# Substitutions in a nanobody against a DUF1651 domain-containing protein

The target is a DUF1651 domain-containing protein from Synechococcales.

Target sequence: MDGWLSDPKGYWLARFHRDPKSTWVKDQRVFVDHGRPMPEGPALLKTRREMRYEDAASLWFELKSLGWTVAEPAWGADLEP

Starting nanobody, numbered sequentially along the chain: DVQLVESGGGLVQAGGSLRLSCAASGFTFSHVVMWWGRQAPGKGREWVSDIDLDGSKTYYASSVKGRFTISRDNAKNTLYLQMNNLKPEDTALYYCVKVAYDLISETYVWGQGTQVTVSS

A model of the two together, with the target as the first chain:
């Protein structure tokens, strides 16, 4: 699962991306990063959660039901909090 | 206005079977991971089983694995627990549980529960 959501007011972004360390044990793991781009310097990464794919999918739908919308990528894959 | 209404509990002899149902409303059922939980007399709440959005992946506590089967019917907004080979230690109030998420945490909405009593 790879994708980006913007909050209803356009301030925060959530990035969903596969954990590259996921193993072949019936589960895929997804990082969910909560942050925002900054006009100067690196993006602000507030939090990172790691969860099962199913839980990440449920979170994605919950956020969309709360008014989050699909957004364009805003920072690179190696950014960390 | 999330509502979770469990049914199908009752008194059953050891070795018997019961099928629990949970009617869900107030949310998009097919978008939500669902659980069954239970609470035995004098004990804390225990996770029993969970099921993914389309029902293709299921997970069980070791104490019930092989005896209980979780399933869902997304067209009817209903969660099920088939309980076979019941034992006295399965006696508990059984709850349907909706997991709700935000970016920081998960929260749980519990139904009122349905009593399962297993006699020897």
């Amino acid at each position: 699962m790879d994708g980006w959501l913007s909050d209803p007011k356009g301030y925060w972004l959530a990035r969903f991306h596969r954990d590259p360390k996921s193993t072949w044990v019936k589960d895929q793991r997804v990082f969910v990063d909560h942050g925002r781009p900054m006009p100067e310097g690196p993006a602000l990464l507030k939090t990172r959660r790691e969860m099962r794919y199913e839980d990440a999918a449920s979170l994605w739908f919950e956020l969309k039901s709360l008014g989050w919308t699909v957004a364009e990528p805003a920072w690179g894959a190696d950014l960390e909090p | 206005d999330v509502q979770l209404v469990e049914s199908g509990g009752g008194l059953v002899q050891a070795g018997g079977s019961l099928r629990l149902s949970c009617a869900a409303s107030g949310f998009t059922f097919s978008h939500v991971v669902m659980w069954w939980g239970r609470q035995a007399p004098g004990k804390g709440r225990e996770w029993v089983s969970d099921i993914d959005l389309d029902g293709s992946k299921t997970y069980y506590a070791s104490s019930v694995k092989g005896r209980f089967t979780i399933s869902r019917d997304n067209a009817k907004n209903t969660l099920y627990l088939q309980m076979n080979n019941l034992k006295p230690e399965d006696t508990a109030l059984y709850y349907c549980v909706k997991v709700a998420y935000d970016l920081i945490s998960e929260t749980y909405v519990w139904g009122q529960g349905t009593q399962v009593t297993v006699s020897s």

Every structure and effect described here comes from computational prediction, not from measurement.

## Round 1: p.Val32Tyr

Relative to the starting design, p.Val32Tyr makes the nanobody a poorer predicted binder. Val32, in the binder's CDR1 loop, only grazes target Ser58. The tyrosine variant cannot be placed confidently, so its contacts offer no explanation. Valine stays.

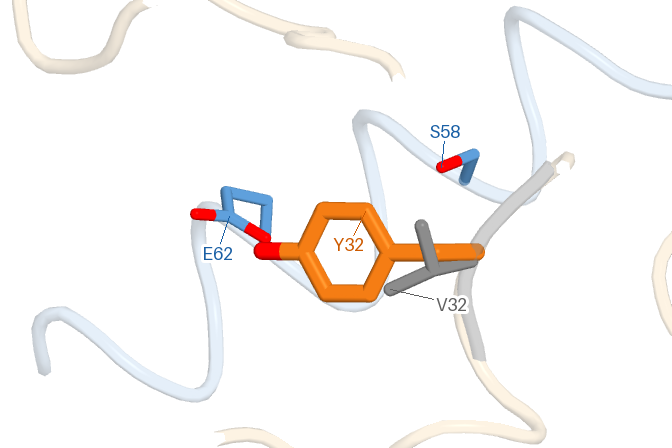
p.Val32Tyr is overlaid on the earlier pose, with the old side chain gray, the new one orange, and target Ser58 and Glu62 blue. Throughout, dashed lines are the polar contacts of just the one model drawn; only those that persist from model to model count as bonds in the text.

## Round 2: p.Asp102Val

Predicted affinity decreases following p.Asp102Val. In CDR3, binder Asp102 makes a backbone hydrogen bond to target Arg49, while the variant has no reliable pose. A branched, hydrophobic side chain may suit this stretch of loop poorly, and the substitution is dropped.

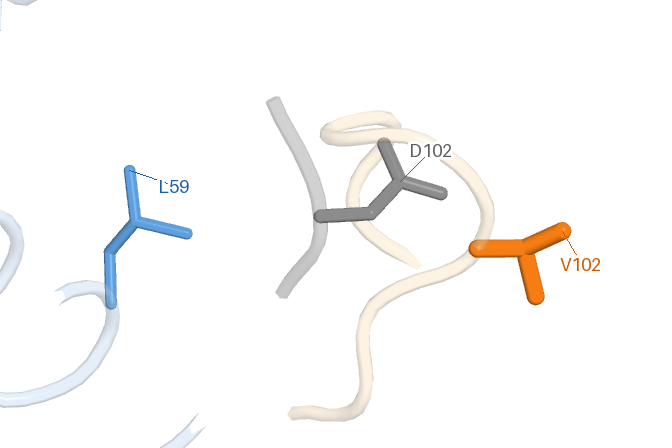
p.Asp102Val is overlaid on the earlier pose beside target Leu59.

## Round 3: p.Tyr59Met

With p.Tyr59Met, the nanobody is expected to bind less strongly. Its CDR2 residue Tyr59 rests against target Arg52 and hydrogen-bonds to target Glu54. Methionine yields no dependable model of the complex, so we cannot tell whether either contact accounts for the decline. Tyrosine remains.

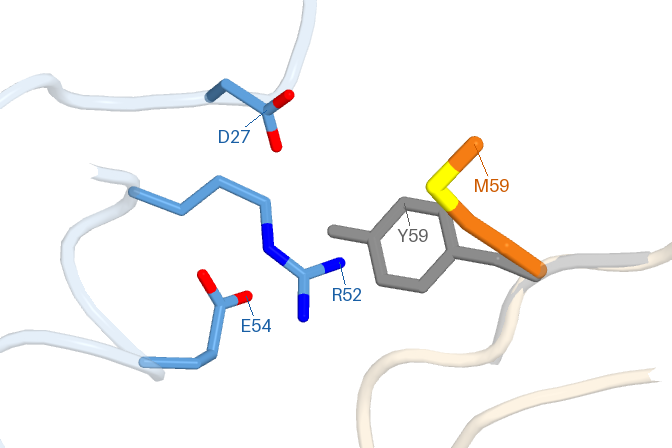
p.Tyr59Met is overlaid on the earlier pose near target Asp27, Arg52 and Glu54.

## Round 4: p.Asp102Ser

Under p.Asp102Ser, interaction with the target is predicted to be favoured. Serine keeps the backbone hydrogen bond to target Arg49, so that contact does not explain the gain. A small polar side chain without a charge may simply sit more comfortably here. This becomes the best design so far.

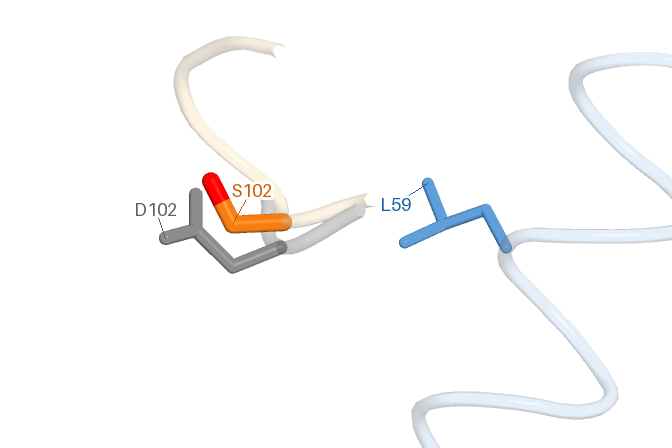
p.Asp102Ser is shown beside target Leu59.

## Round 5: p.Tyr101Trp

As a variant of the best design so far, p.Tyr101Trp is a far weaker predicted binder. Binder Tyr101 lies against target Met51, Asp55, Ser58 and Leu59 and hydrogen-bonds to Asp55. Tryptophan reaches target Arg49 but gives up that bond and the Ser58 contact. Binder Leu53 and Lys57 also lose their contacts with target Glu54, suggesting that the larger ring disturbs the fit beyond its own site. Tyrosine stays.

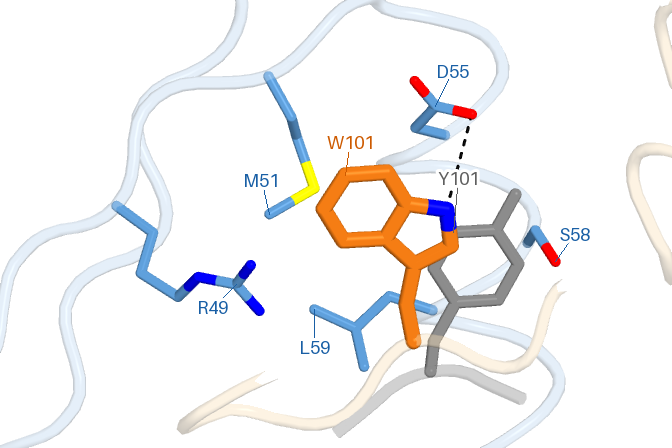
p.Tyr101Trp is shown among target Arg49, Met51, Asp55, Ser58 and Leu59.

## Round 6: p.Glu106Ala

Relative to the best design so far, p.Glu106Ala makes a much poorer predicted binder. Glu106 in CDR3 forms a salt bridge with target Arg49. Alanine has no charge to offer the arginine, which probably explains why no convincing pose emerges. Glutamate is retained.

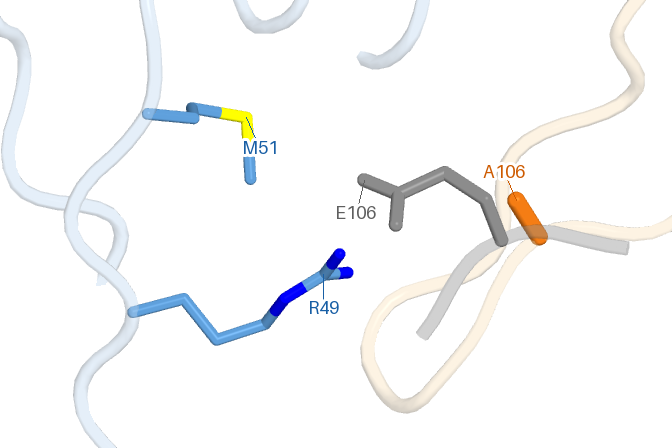
p.Glu106Ala is shown with target Arg49 and Met51.

## Round 7: p.Glu106Tyr

Computed affinity falls sharply following p.Glu106Tyr. Tyrosine replaces the salt bridge with packing against target Arg49, Met51 and Asp55, while the pose shifts and binder Tyr101 loses touch with Met51. Extra packing apparently cannot stand in for the charge pair, so glutamate stays.

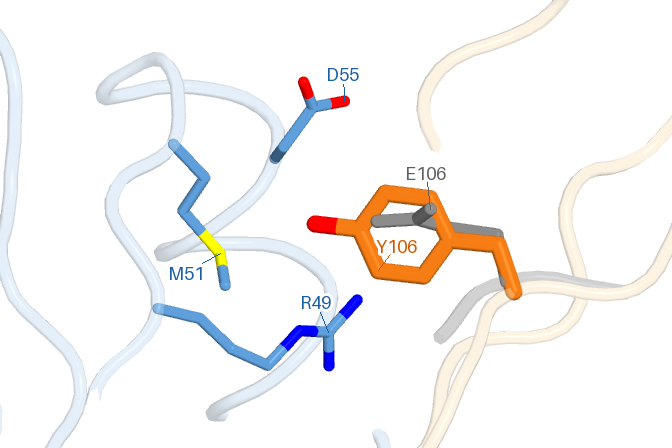
p.Glu106Tyr is shown with target Arg49, Met51 and Asp55.

## Round 8: p.Ser102Trp

With p.Ser102Trp, the nanobody is expected to bind far less strongly. Serine's backbone hydrogen bond to target Arg49 gives way to an uncertain pose. Read alongside the valine result, this suggests that binder position 102 tolerates hydrophobic bulk poorly. Serine is kept.

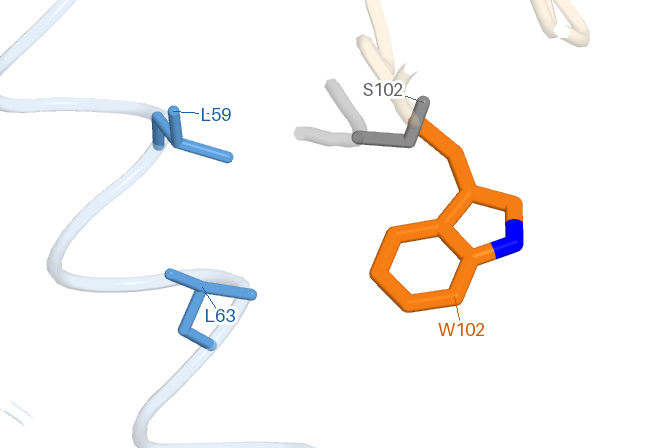
p.Ser102Trp is overlaid on the earlier pose near target Leu59 and Leu63.

## Round 9: p.Val33Gln

Under p.Val33Gln, the modelled interaction is strongly disfavoured. Val33 in CDR1 sits against Glu54 on the target's helix, and the variant cannot be positioned reliably. Longer, polar glutamine may not fit where compact valine does. Valine remains.

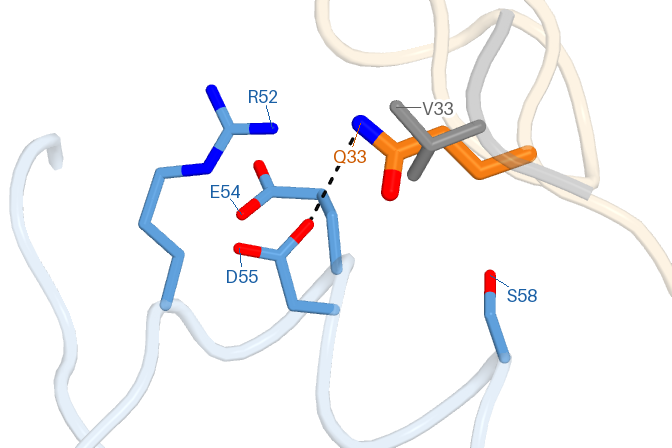
p.Val33Gln is shown with target Arg52, Glu54, Asp55 and Ser58.

## Round 10: p.Ala100Arg

As a variant of the best design so far, p.Ala100Arg is a stronger predicted binder. Ala100 in CDR3 has no consistent target contact, and arginine only brushes target Glu62. Attraction between opposite charges is plausible, but so light a contact leaves the cause uncertain. Arg100 is carried forward with Ser102.

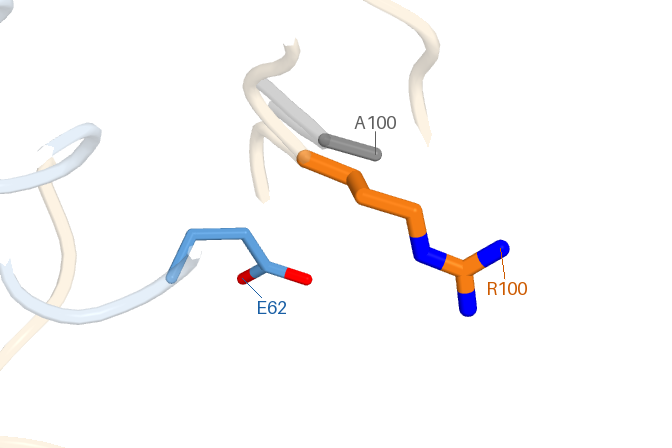
p.Ala100Arg is shown beside target Glu62.

## Round 11: p.Val32Tyr

Relative to the best design so far, p.Val32Tyr makes a better predicted binder. Where valine merely grazes target Ser58, tyrosine lies against target Glu62 and hydrogen-bonds to it. Glu62 also gains a salt bridge with binder Lys98, plus packing and a backbone hydrogen bond from binder Tyr101. Tyr32 is kept.

Recall that this substitution ranks worse in round 1. The backgrounds differ only by Ser102 and Arg100, so its value depends on one or both. Arg100 is a tempting explanation because it also approaches Glu62, but no variant separates the two.

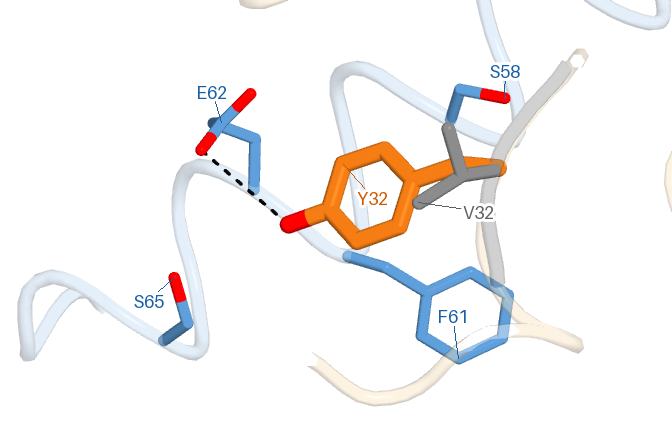
p.Val32Tyr is shown with target Ser58, Phe61, Glu62 and Ser65.

## Round 12: p.Ser105Thr

Predicted affinity is roughly maintained following p.Ser105Thr. Both side chains only skim target Arg49, so the extra methyl group seems to matter little. Binder Lys57 gains a hydrogen bond to the backbone of target Lys26, without evident benefit. Serine stays.

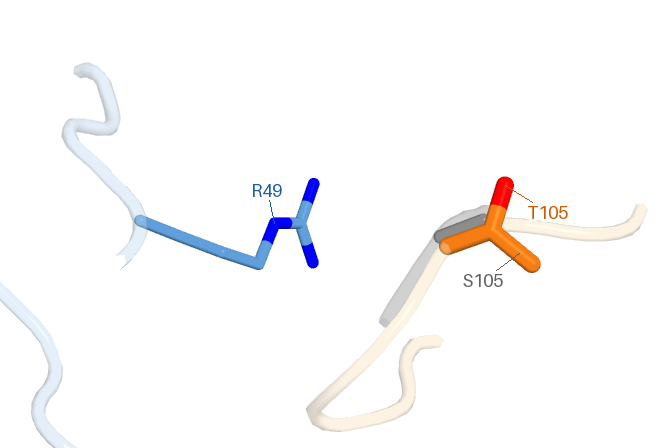
p.Ser105Thr is shown beside target Arg49.

## Round 13: p.Tyr59Gln

With p.Tyr59Gln, the nanobody is expected to bind about as strongly. Tyrosine's packing against target Arg52 and Glu54 and its hydrogen bond to Glu54 dwindle to a light touch on Arg52. Binder Lys57 gains packing against Glu54, perhaps compensating. The ring therefore seems dispensable here, although methionine fares worse in the starting background. With no gain from the change, tyrosine is retained.

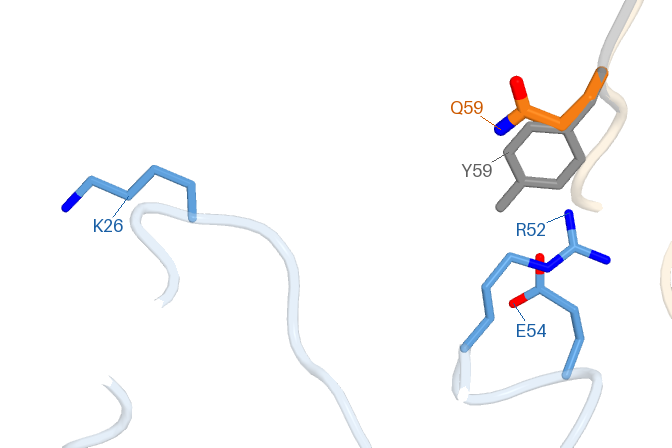
p.Tyr59Gln is shown with target Lys26, Arg52 and Glu54.

## Round 14: p.Lys57Val

Under p.Lys57Val, interaction is predicted to be heavily disfavoured. Lys57 in CDR2 forms a salt bridge with target Glu54, whereas the variant finds no trustworthy pose. Valine lacks both lysine's reach and its positive charge, a likely reason for the loss. Lysine stays.

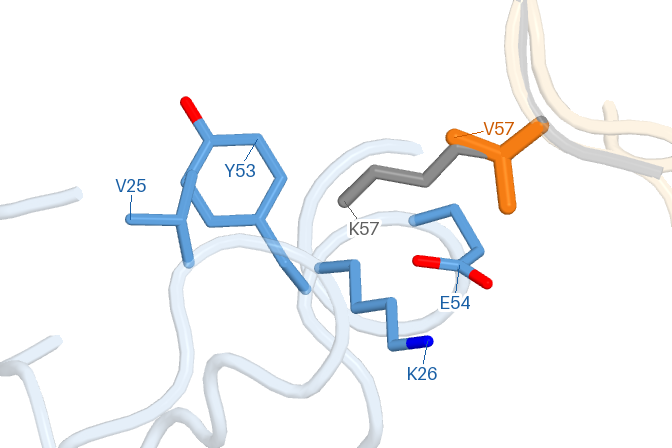
p.Lys57Val is overlaid on the earlier pose near target Val25, Lys26, Tyr53 and Glu54.

## Round 15: p.Leu53Phe

As a variant of the best design so far, p.Leu53Phe is a weaker predicted binder. Binder Leu53 nestles against target Glu54, Ala57 and Phe61. Phenylalanine trades Phe61 for target Tyr53, while binder Leu103 picks up target Ala14. The flat ring may match this face of the helix less well than leucine, which is kept.

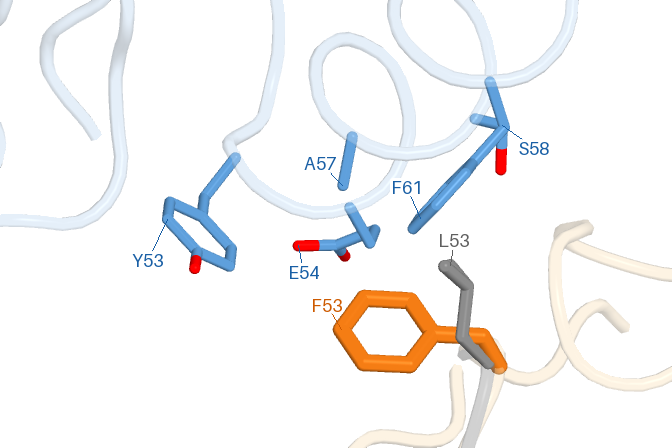
p.Leu53Phe is shown with target Tyr53, Glu54, Ala57, Ser58 and Phe61.

## Round 16: p.Tyr101Phe

Relative to the best design so far, p.Tyr101Phe makes a poorer predicted binder. The ring still meets target Met51, Asp55, Ser58 and Leu59, but the hydrogen bond to Asp55 disappears, as do the packing and backbone bond with target Glu62. Only a hydroxyl is removed, so that group probably helps seat the whole residue. Tyrosine remains.

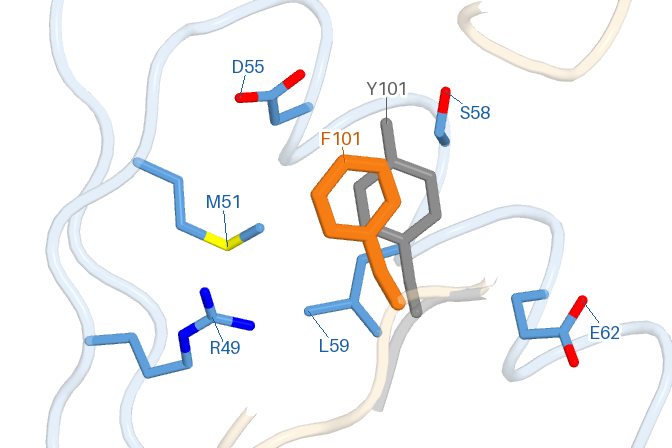
p.Tyr101Phe is shown among target Arg49, Met51, Asp55, Ser58, Leu59 and Glu62.

## Round 17: p.Tyr101Asn

Computed affinity drops steeply following p.Tyr101Asn. Tyrosine spans the target surface from Met51 to Glu62, while asparagine gives no reliable pose. A small polar group apparently cannot replace the ring's broad packing, and the substitution is dropped.

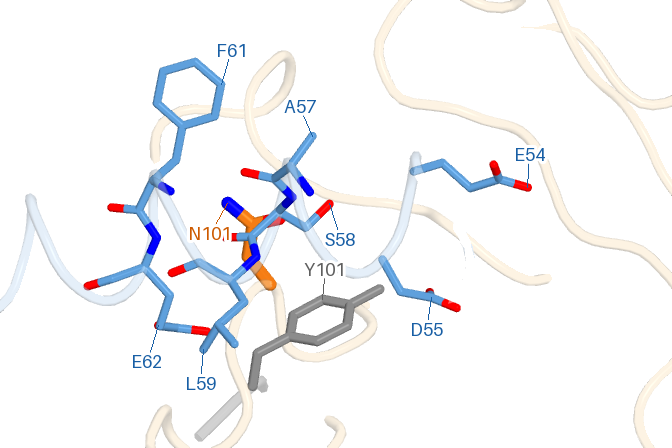
p.Tyr101Asn is overlaid on the earlier pose near target residues including Asp55, Ser58, Leu59 and Glu62.

## The overall best: p.Val32Tyr + p.Ala100Arg + p.Asp102Ser

The round 11 design is predicted to bind far better than the start, and its interface is modelled with moderate confidence.

Final sequence: DVQLVESGGGLVQAGGSLRLSCAASGFTFSHYVMWWGRQAPGKGREWVSDIDLDGSKTYYASSVKGRFTISRDNAKNTLYLQMNNLKPEDTALYYCVKVRYSLISETYVWGQGTQVTVSS

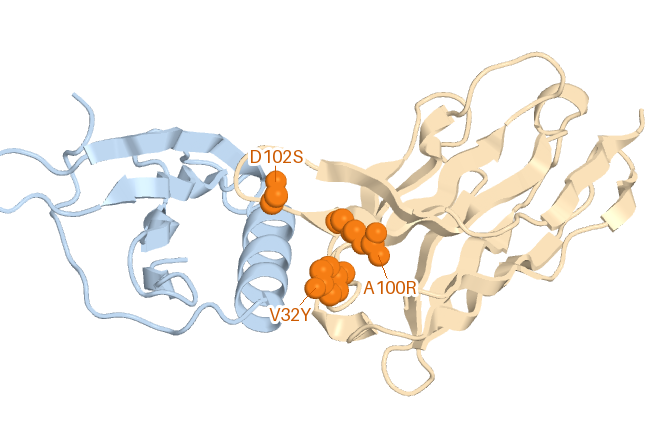
The final complex shows the target in pale blue and the binder in pale orange, with side chains that differ from the start as orange spheres.

## What this target wants from a binder

The predictions favour a binder that covers the target's acidic helix and pairs with the arginines on the adjoining strand. Binder Lys57 and Lys98 supply positive charges for target Glu54 and Glu62, while binder Glu106 and Asp50 supply negative ones for target Arg49 and Arg52. Of these, only Lys57 and Glu106 are varied, and removing either charge carries a large predicted cost.

At the centre, binder position 101 does best with tyrosine, which offers both a ring and a hydroxyl for target Asp55. Aliphatic Val33 and Leu53 suit the helix surface, and small, neutral Ser102 is preferred in CDR3. Arg100 helps, and with both Arg100 and Ser102 present, Tyr32 joins a network around target Glu62. Binder His31 contacts target Ser58 and Phe61, and binder Leu103 contacts target His34, Leu63 and Trp68, though neither is tested. Binder positions 59 and 105 accept glutamine and threonine, respectively.

The predictions argue against hydrophobic bulk at binder position 102, glutamine at 33, phenylalanine at 53, methionine at 59, and any tested replacement of Lys57, Tyr101 or Glu106. They also favour revisiting a rejected substitution once other parts of the binder have changed.